# A small binder on the loops of a bacterial tyrosine phosphatase

The target was a bacterial protein-tyrosine-phosphatase, an enzyme that removes phosphate from tyrosine residues. Its site consisted mainly of loops, bordered by helical residues, and mixed aromatic side chains with polar ones. All structures and effects on binding described here were inferred by computation, not observed.

Target sequence: MQDKIKVLFICHGNICRSPMSEYLLKDLVEKQNLTSHFEIASAATSSEEIWNGTGNPIYPPAQAELRKHGIGKTAYTNFSKKRARQVTKEDYGYYDYLLCADANNIKNTIRITGPDVDGKIKLLLDFATDPKRKGKSISDPWYSGRFDETYRDVVSGCEGLLAYLKETGQI

Starting binder, 82 residues: MFEELFKKTKELVEKSKNMTDKEVKEEMYEILKEVYKAGGKEFKKSKEEVLNNKHNKEYALYILEFILEEFYEEYLEKKLKQ

Folding the sequences together gives this model.
Amino acid sequence: MQDKIKVLFICHGNICRSPMSEYLLKDLVEKQNLTSHFEIASAATSSEEIWNGTGNPIYPPAQAELRKHGIGKTAYTNFSKKRARQVTKEDYGYYDYLLCADANNIKNTIRITGPDVDGKIKLLLDFATDPKRKGKSISDPWYSGRFDETYRDVVSGCEGLLAYLKETGQI
Amino acid sequence: MFEELFKKTKELVEKSKNMTDKEVKEEMYEILKEVYKAGGKEFKKSKEEVLNNKHNKEYALYILEFILEEFYEEYLEKKLKQ
């Protein structure tokens, strides 16, 4: 039978941008009845939020932004137990897409996984179809305080990813 | 022992409104060490690492509450298995 498409979202700490991406994509695929086609996760390039093998939870304003949009009300999208984890070398072979929030995330992912010989490591917004977002970084709400703008960036990237996967026949 | 840790955490949360981020993180660090000990685990982050991280007081307290609740649930589960 068809293998799942495995997507890993990556940011610096795995407490804001990448968990927002993870749960937004989960929400989108669930609403389209595509959950059986996907394995979706998120991770950090840094270990700073990984305390003694236990990751810190999603930053509460990021959680609040997801809930504001109705995300998190199903078992599949429940993020109450999500904990930060670090990218591993093995993640490169396991995931089909390693989708970073910004260019520093790409650089640091490559430092962990080794060279991107298969072209799997990209910006999430490389998939955005919106001209002002395509190829840009996802805004970092930790510094801006603008979780609403981060949410809109993530929506654009995730919707673009799904459109790309459909257009190329992968789903 | 978990009951006292919940009480200490609640008290810190209440007084944190009049404290700086560094002051909260300092008290949170001391409670968190006790939480890890109560959970049968060693907390390996140094005081300097915690005090100098980028967290504000609100996230520091949320982390403390989250970890305390998780370790308490684990403790109860182990106790029920015996």

The binder presented its second helix, its fourth helix and loop residues between them. These faced a target loop running from Ser47 to Tyr59, along with nearby residues including Pro60, Arg83 and Trp142. Each mutant was compared with the parent sequence, meaning the best design up to that point.

## The surface between the target's tryptophans

N53F+H55I, when compared with the parent sequence, produced far looser predicted binding. Binder loop residue His55 had hydrogen-bonded to the target's Glu49 and lain against both Trp51 and Trp142, whereas binder Asn53 only grazed Trp51. The mutant could not be placed reliably on the target. Isoleucine cannot make histidine's side-chain hydrogen bond, a plausible cause, although Phe53 may have contributed.

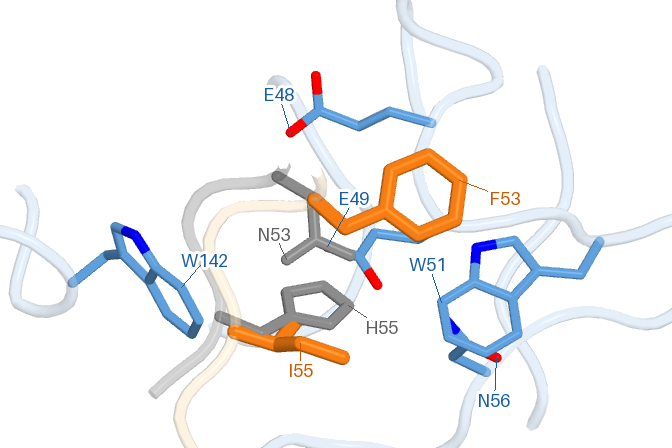
N53F+H55I is shown near target Glu49, Trp51 and Trp142, with old side chains in gray, new ones in orange and target residues in blue. Here and below, any dashes link polar atoms that lie close in one sampled model; only those that persist from model to model count as bonds in the text.

The K44P+Y59H mutant was predicted to bind less avidly than the parent sequence. On the binder's fourth helix, Tyr59 had nestled against the target's Ile15, Tyr59, Pro60 and Trp142 and hydrogen-bonded to the backbone of Pro57. The smaller histidine retained only the aromatic neighbors. In the binder loop, proline at 44 touched target Trp51 where lysine had touched Asn52, and binder Glu42 lost its backbone hydrogen bond to Asn52. Either disturbance could have been costly.

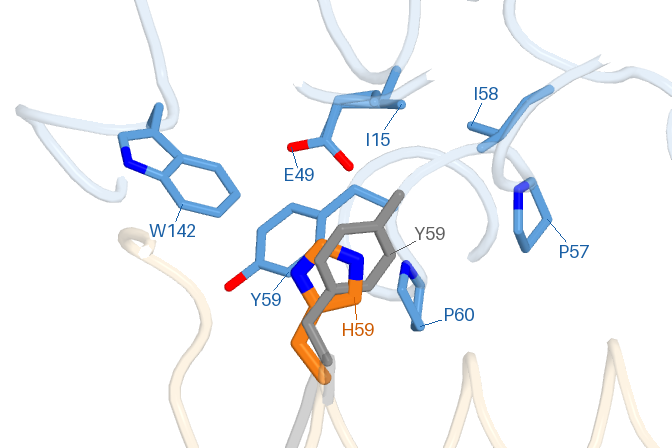
Y59H is shown among target Ile15, Pro57, Tyr59, Pro60 and Trp142.

Y36V+Y59K seemed to leave predicted affinity much lower, and no dependable complex emerged. Tyr36, on the binder's second helix, had hydrogen-bonded to the backbone of target Trp51, which valine's side chain cannot do. Lysine at 59 put a flexible, charged chain where a ring had met largely nonpolar surroundings, presumably a poor exchange.

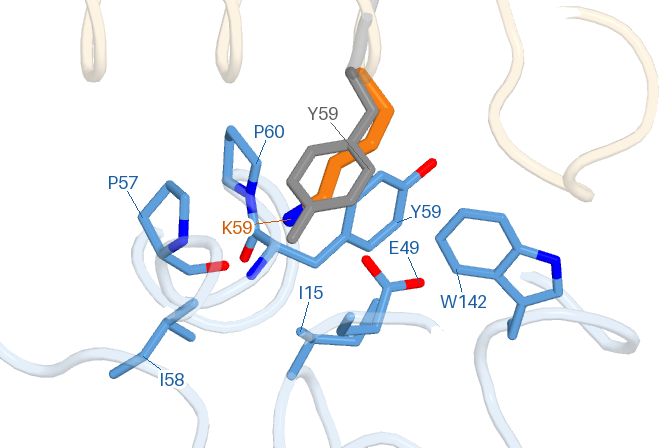
Y59K, laid onto the earlier design's pose, is shown with target Ile15, Pro57, Tyr59 and Trp142.

M28Q+N56Y produced tighter modelled binding and became the parent sequence. Binder loop residue Asn56 had hydrogen-bonded to target Tyr59. Its replacement rested against that ring and Trp142, and hydrogen-bonded to the Trp142 backbone. Position 28, on the second helix, only brushed target Trp51 as either methionine or glutamine. The added aromatic contact offered a possible explanation, but this mutant did not separate the edits.

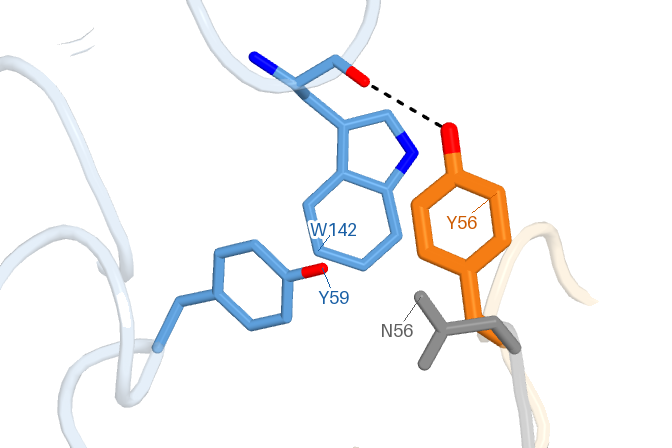
N56Y is shown beside target Tyr59 and Trp142.

## The fourth helix and neighboring loop positions

The Y59H+I67A mutant was expected to bind far less avidly, and its placement was uncertain. Histidine again shortened the reach of binder position 59 toward target Ile15, Pro57 and Pro60. Ile67, farther along the fourth helix, had only skimmed target Trp51 and Asn56. The repeated decline pointed toward a need for Tyr59, though alanine could also have removed support within the binder.

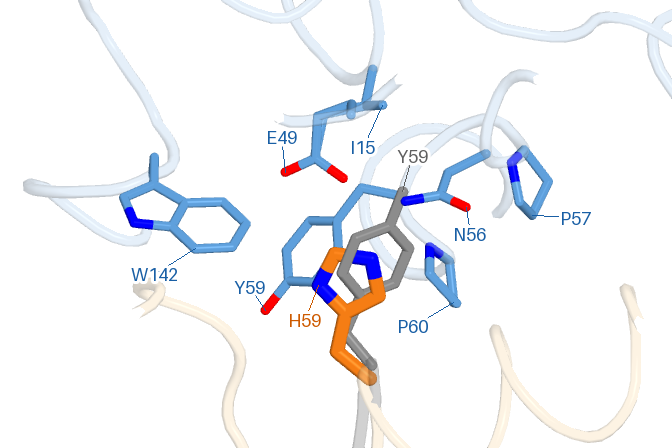
Y59H is shown with target Ile15, Asn56, Pro57, Tyr59, Pro60 and Trp142.

F71A appeared to leave predicted affinity higher, and it was carried forward. Neither phenylalanine nor alanine at this fourth-helix position made lasting contact with the target, and binder Lys54 even lost its packing against target Trp142. The contacts did not explain the gain; an indirect effect on the binder's shape was one possibility.

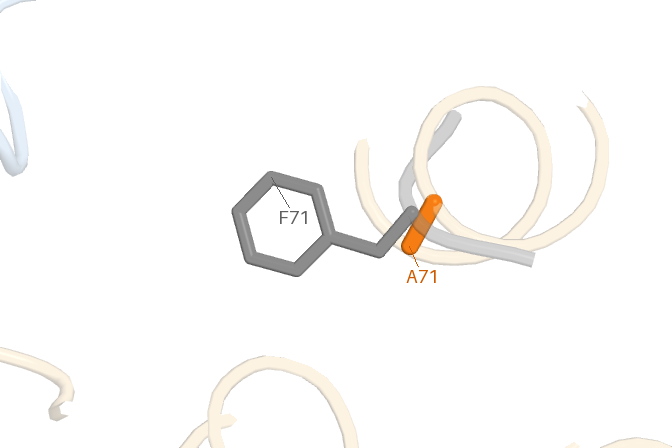
F71A is shown with no target residue close enough to be drawn.

K45P+I67H, set against the parent sequence, produced roughly equivalent predicted binding. Proline in the binder loop leaned on target Trp51 as lysine had. His67 improved on isoleucine's glancing contact, meeting target Trp51 and Thr54 and hydrogen-bonding to Asn56. Elsewhere, the backbone of binder Lys54 bonded to Trp142, while binder Ile63 reached Pro57 and Phe66 reached Thr54. The richer interface brought no clear benefit, and the edits were not kept.

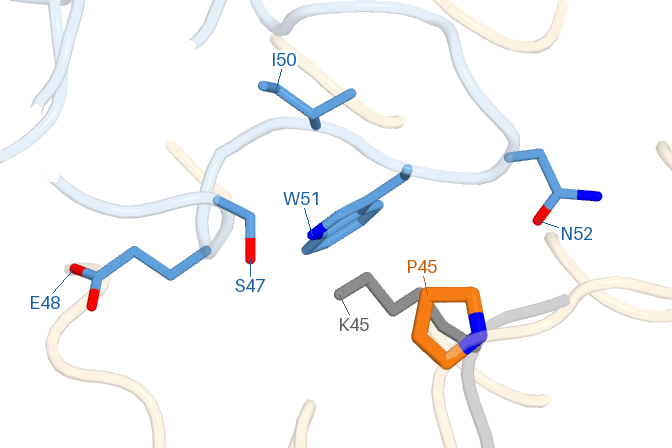
K45P is shown near target Ser47, Glu48, Ile50, Trp51 and Asn52.

The K45P mutant alone was predicted to bind about as well as the parent sequence, which stayed unchanged. Contact with target Trp51 persisted, suggesting that lysine's charge was dispensable here. It also made it unlikely that proline had masked a large benefit from His67.

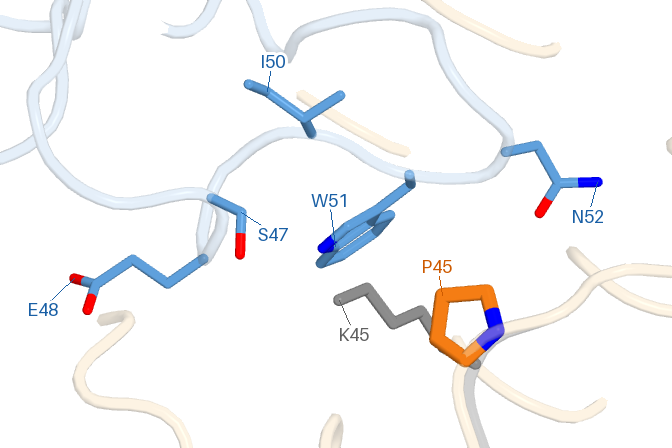
K45P is shown beside the target loop from Ser47 to Asn52, including Trp51.

## Around the target's Trp51 and Asn52

H55G+I63V seemed to leave predicted affinity far lower, with no trustworthy binding arrangement. Glycine removed the binder ring that had bonded to target Glu49 and touched both tryptophans, and it probably made the loop more flexible. Valine shortened the fourth-helix side chain that had fitted against target Trp51 and Asn56. Both edits took material away from around Trp51, and their shares could not be separated.

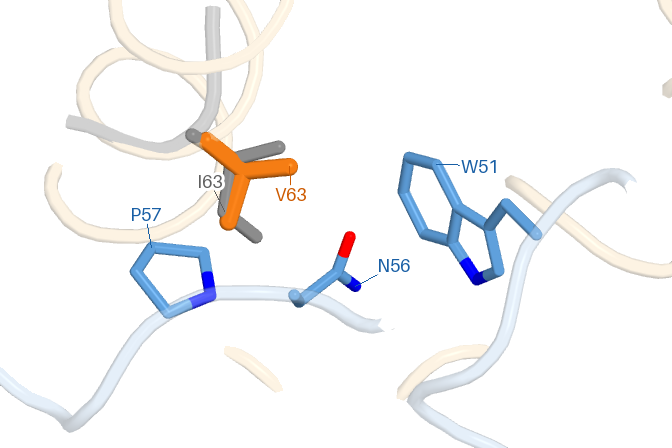
I63V is shown with target Trp51, Asn56 and Pro57.

H55S+I67T produced much looser binding in the prediction, again without a settled position on the target. Serine can form hydrogen bonds, but it was probably too short to reach target Glu49 and cover the tryptophans as His55 had. Threonine altered the binder's marginal contact at 67. Nonpolar, absent and small polar side chains at 55 had now all accompanied large losses, suggesting that histidine's shape and polarity mattered together, though each had come with another edit.

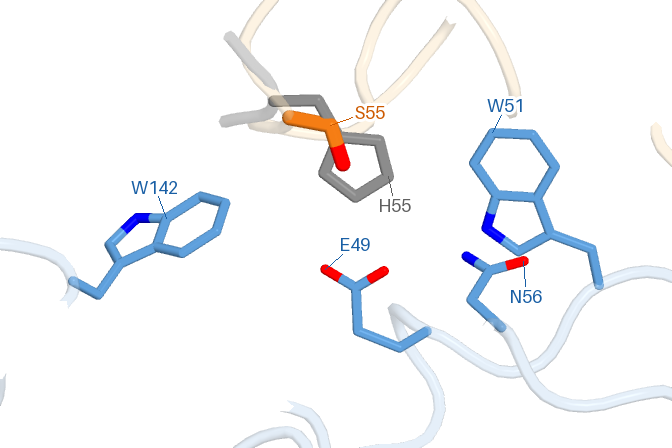
H55S is shown among target Glu49, Trp51, Asn56 and Trp142.

The Y36H+E42M mutant was expected to bind far less avidly, and its complex could not be modelled with confidence. In this parent sequence, binder Tyr36 lay against target Asn52, and binder loop residue Glu42 hydrogen-bonded to it through the main chain. Methionine could in principle preserve that bond, so the loss may have reflected a shifted loop or the smaller ring at 36.

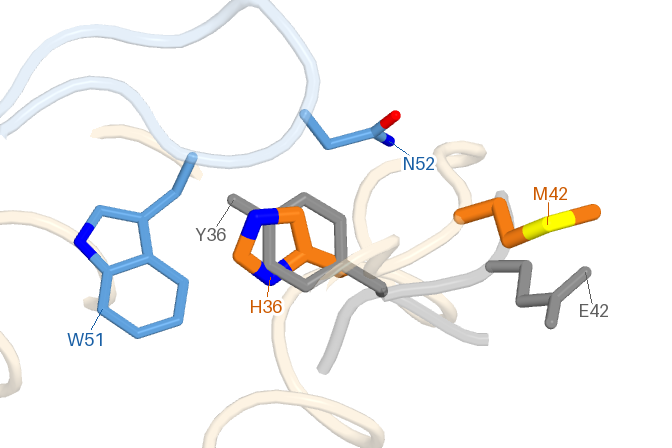
Y36H+E42M is shown beside target Trp51 and Asn52.

F43M+K45R appeared to leave predicted affinity lower. Both binder loop positions still touched target Trp51, and arginine added contact with Glu48 and hydrogen bonds to the backbones of Ser47 and Ile50. Flexible methionine may have supported the tryptophan less well than phenylalanine's flat ring, or arginine's new bonds may not have repaid the cost of shedding water.

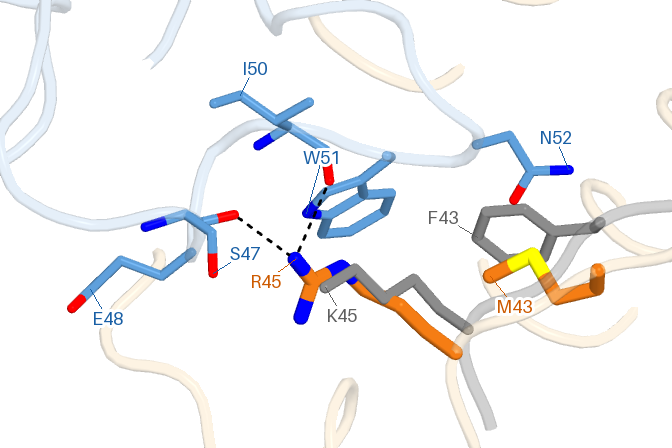
F43M+K45R is shown with target Ser47, Glu48, Ile50 and Trp51.

## The flanks of the site, from Trp142 to Arg83

The reversion Y56N, when compared with the parent sequence, produced about equivalent predicted binding and was not adopted. The binder gave up its ring contacts with target Tyr59 and Trp142 and its bond to the Trp142 backbone, but recovered the hydrogen bond to Tyr59. Either arrangement apparently served, at least with Ala71 present, which weakened the case for crediting the earlier gain to Tyr56 alone.

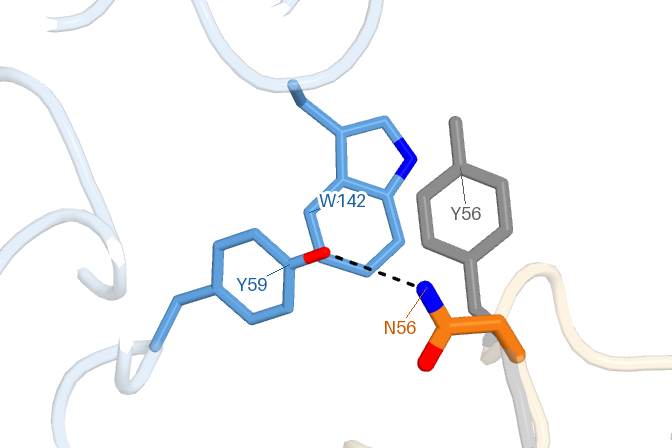
Y56N is shown next to target Tyr59 and Trp142.

The Q28M+I63N mutant was predicted to bind far less avidly, and no credible complex was obtained. Restoring methionine changed a binder position that scarcely reached target Trp51. Asparagine at 63 put a polar amide where isoleucine had packed against Trp51 and Asn56. Together with the valine mutant, this suggested a need for isoleucine's full nonpolar bulk, though neither substitution was tested alone.

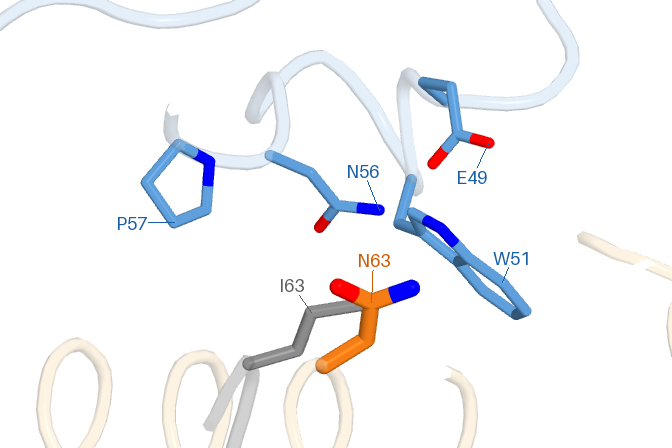
I63N is shown among target Glu49, Trp51, Asn56 and Pro57.

F43L+F66T seemed to leave predicted affinity much lower, with the binder's position unresolved. Binder Phe43 had supported target Trp51, while Phe66, on the fourth helix, had lain against target Pro57 and Arg83. Aromatic faces pair well with proline and arginine, and small, polar threonine presumably offered little in their place. Leucine stayed nonpolar but, like methionine before it, lacked a ring.

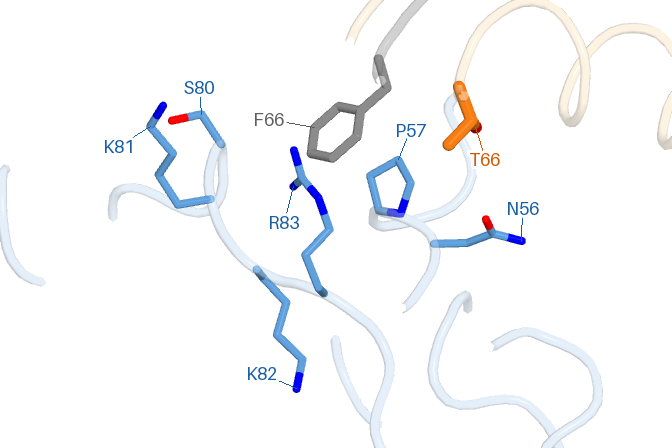
F66T is shown near target Asn56, Pro57, Lys81 and Arg83.

Y36T+K54E produced far looser predicted binding and gave no reliable model of the complex. Threonine removed the binder ring beside target Asn52. Binder loop residue Lys54, which in this parent sequence hydrogen-bonded to target Tyr143, became negatively charged near target Glu48 and Glu49. Repulsion was plausible, but every replacement of Tyr36 had also accompanied a large loss.

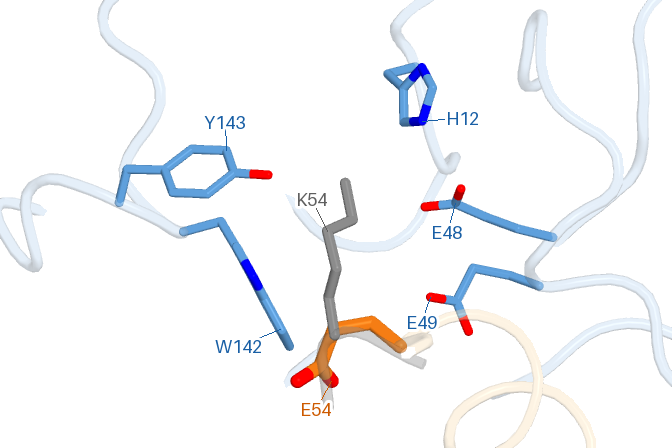
K54E, laid onto the earlier design's pose, is shown with target Glu48, Glu49, Trp142 and Tyr143.

The I67H+E70M mutant was expected to bind more avidly, and it became the parent sequence. His67 again met target Trp51 and Thr54 and hydrogen-bonded to Asn56. One helical turn away, methionine exchanged Glu70's salt bridge with target Arg83 for packing against Thr54. Binder Gln28 settled against Trp51, Ile63 reached Pro57, and the Lys54 backbone bonded to Trp142. Because His67 had brought no clear gain alongside Pro45, the benefit probably came from Met70 or from the pair covering Thr54 together.

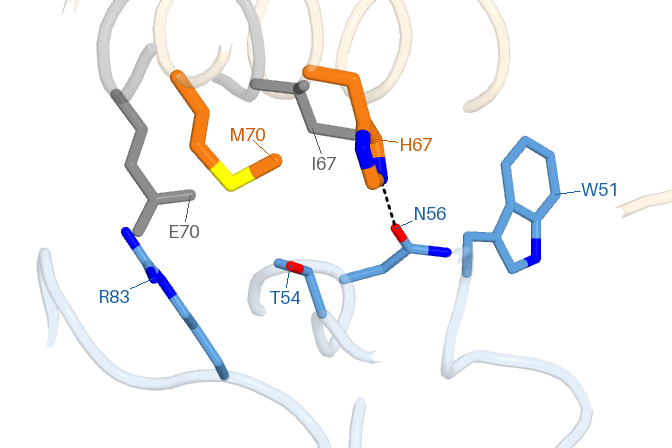
I67H+E70M is shown with target Trp51, Thr54, Asn56 and Arg83.

K54I+Y56E appeared to leave predicted affinity lower, and the parent sequence was retained. Binder Ile54 kept the main-chain bond to target Trp142 and added packing against it. Glu56 abandoned tyrosine's contacts with Trp142, instead touching and hydrogen-bonding to target Tyr59. Since neutral asparagine had been tolerated with a similar bond, charge was a possible cause: the edits removed a positive group and added a negative one near the target's glutamates.

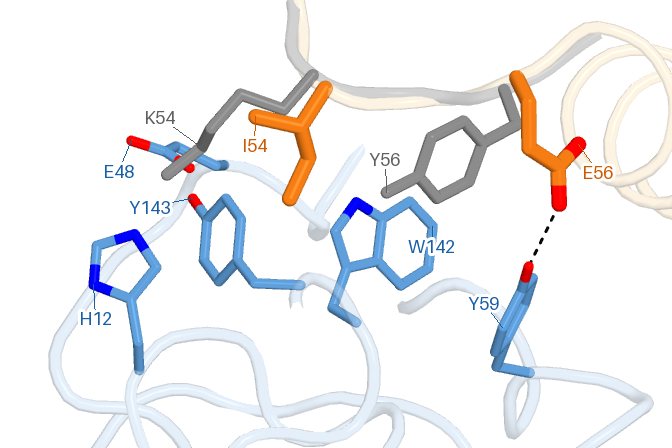
K54I+Y56E is shown near target Glu48, Tyr59, Trp142 and Tyr143.

## The assembled interface

The best design carried M28Q+N56Y+I67H+E70M+F71A. It was predicted to bind far better than the starting binder, with a confidently modelled interface.

Final binder: MFEELFKKTKELVEKSKNMTDKEVKEEQYEILKEVYKAGGKEFKKSKEEVLNNKHYKEYALYILEFHLEMAYEEYLEKKLKQ

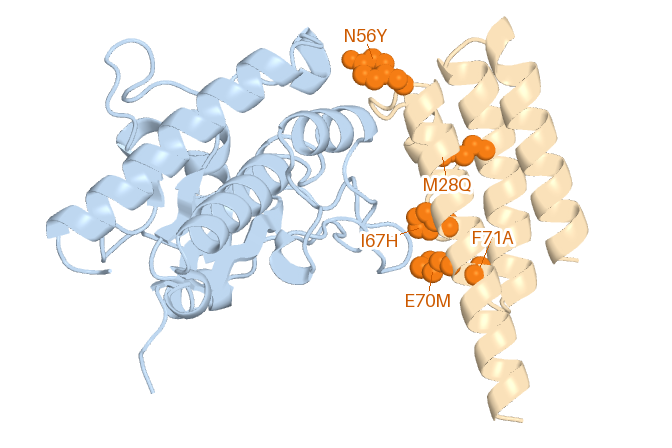
The final complex is shown with the target in pale blue, the binder in pale orange and the side chains that differ from the start as orange spheres.

The predictions favored a binder that enclosed the target's Trp51 and extended across Pro57 to Trp142. The apparent core, inferred from paired edits, comprised binder His55 for polar and ring contacts at Glu49 and the tryptophans, Tyr59 for the patch around Pro60, and nonpolar Ile63 against Trp51. Full aromatic side chains were favored at binder positions 36, 43 and 66, facing Asn52, Trp51 and Pro57 respectively.

At the margins, the predictions favored His67 together with Met70 over target Thr54, even at the cost of a salt bridge, and alanine over phenylalanine at 71. Binder position 45 accepted lysine or proline, and 56 accepted tyrosine or asparagine. The predictions argued against shrinking the core side chains, making position 63 polar, or shifting positions 54 and 56 toward negative charge. Added contacts alone did not ensure tighter predicted binding.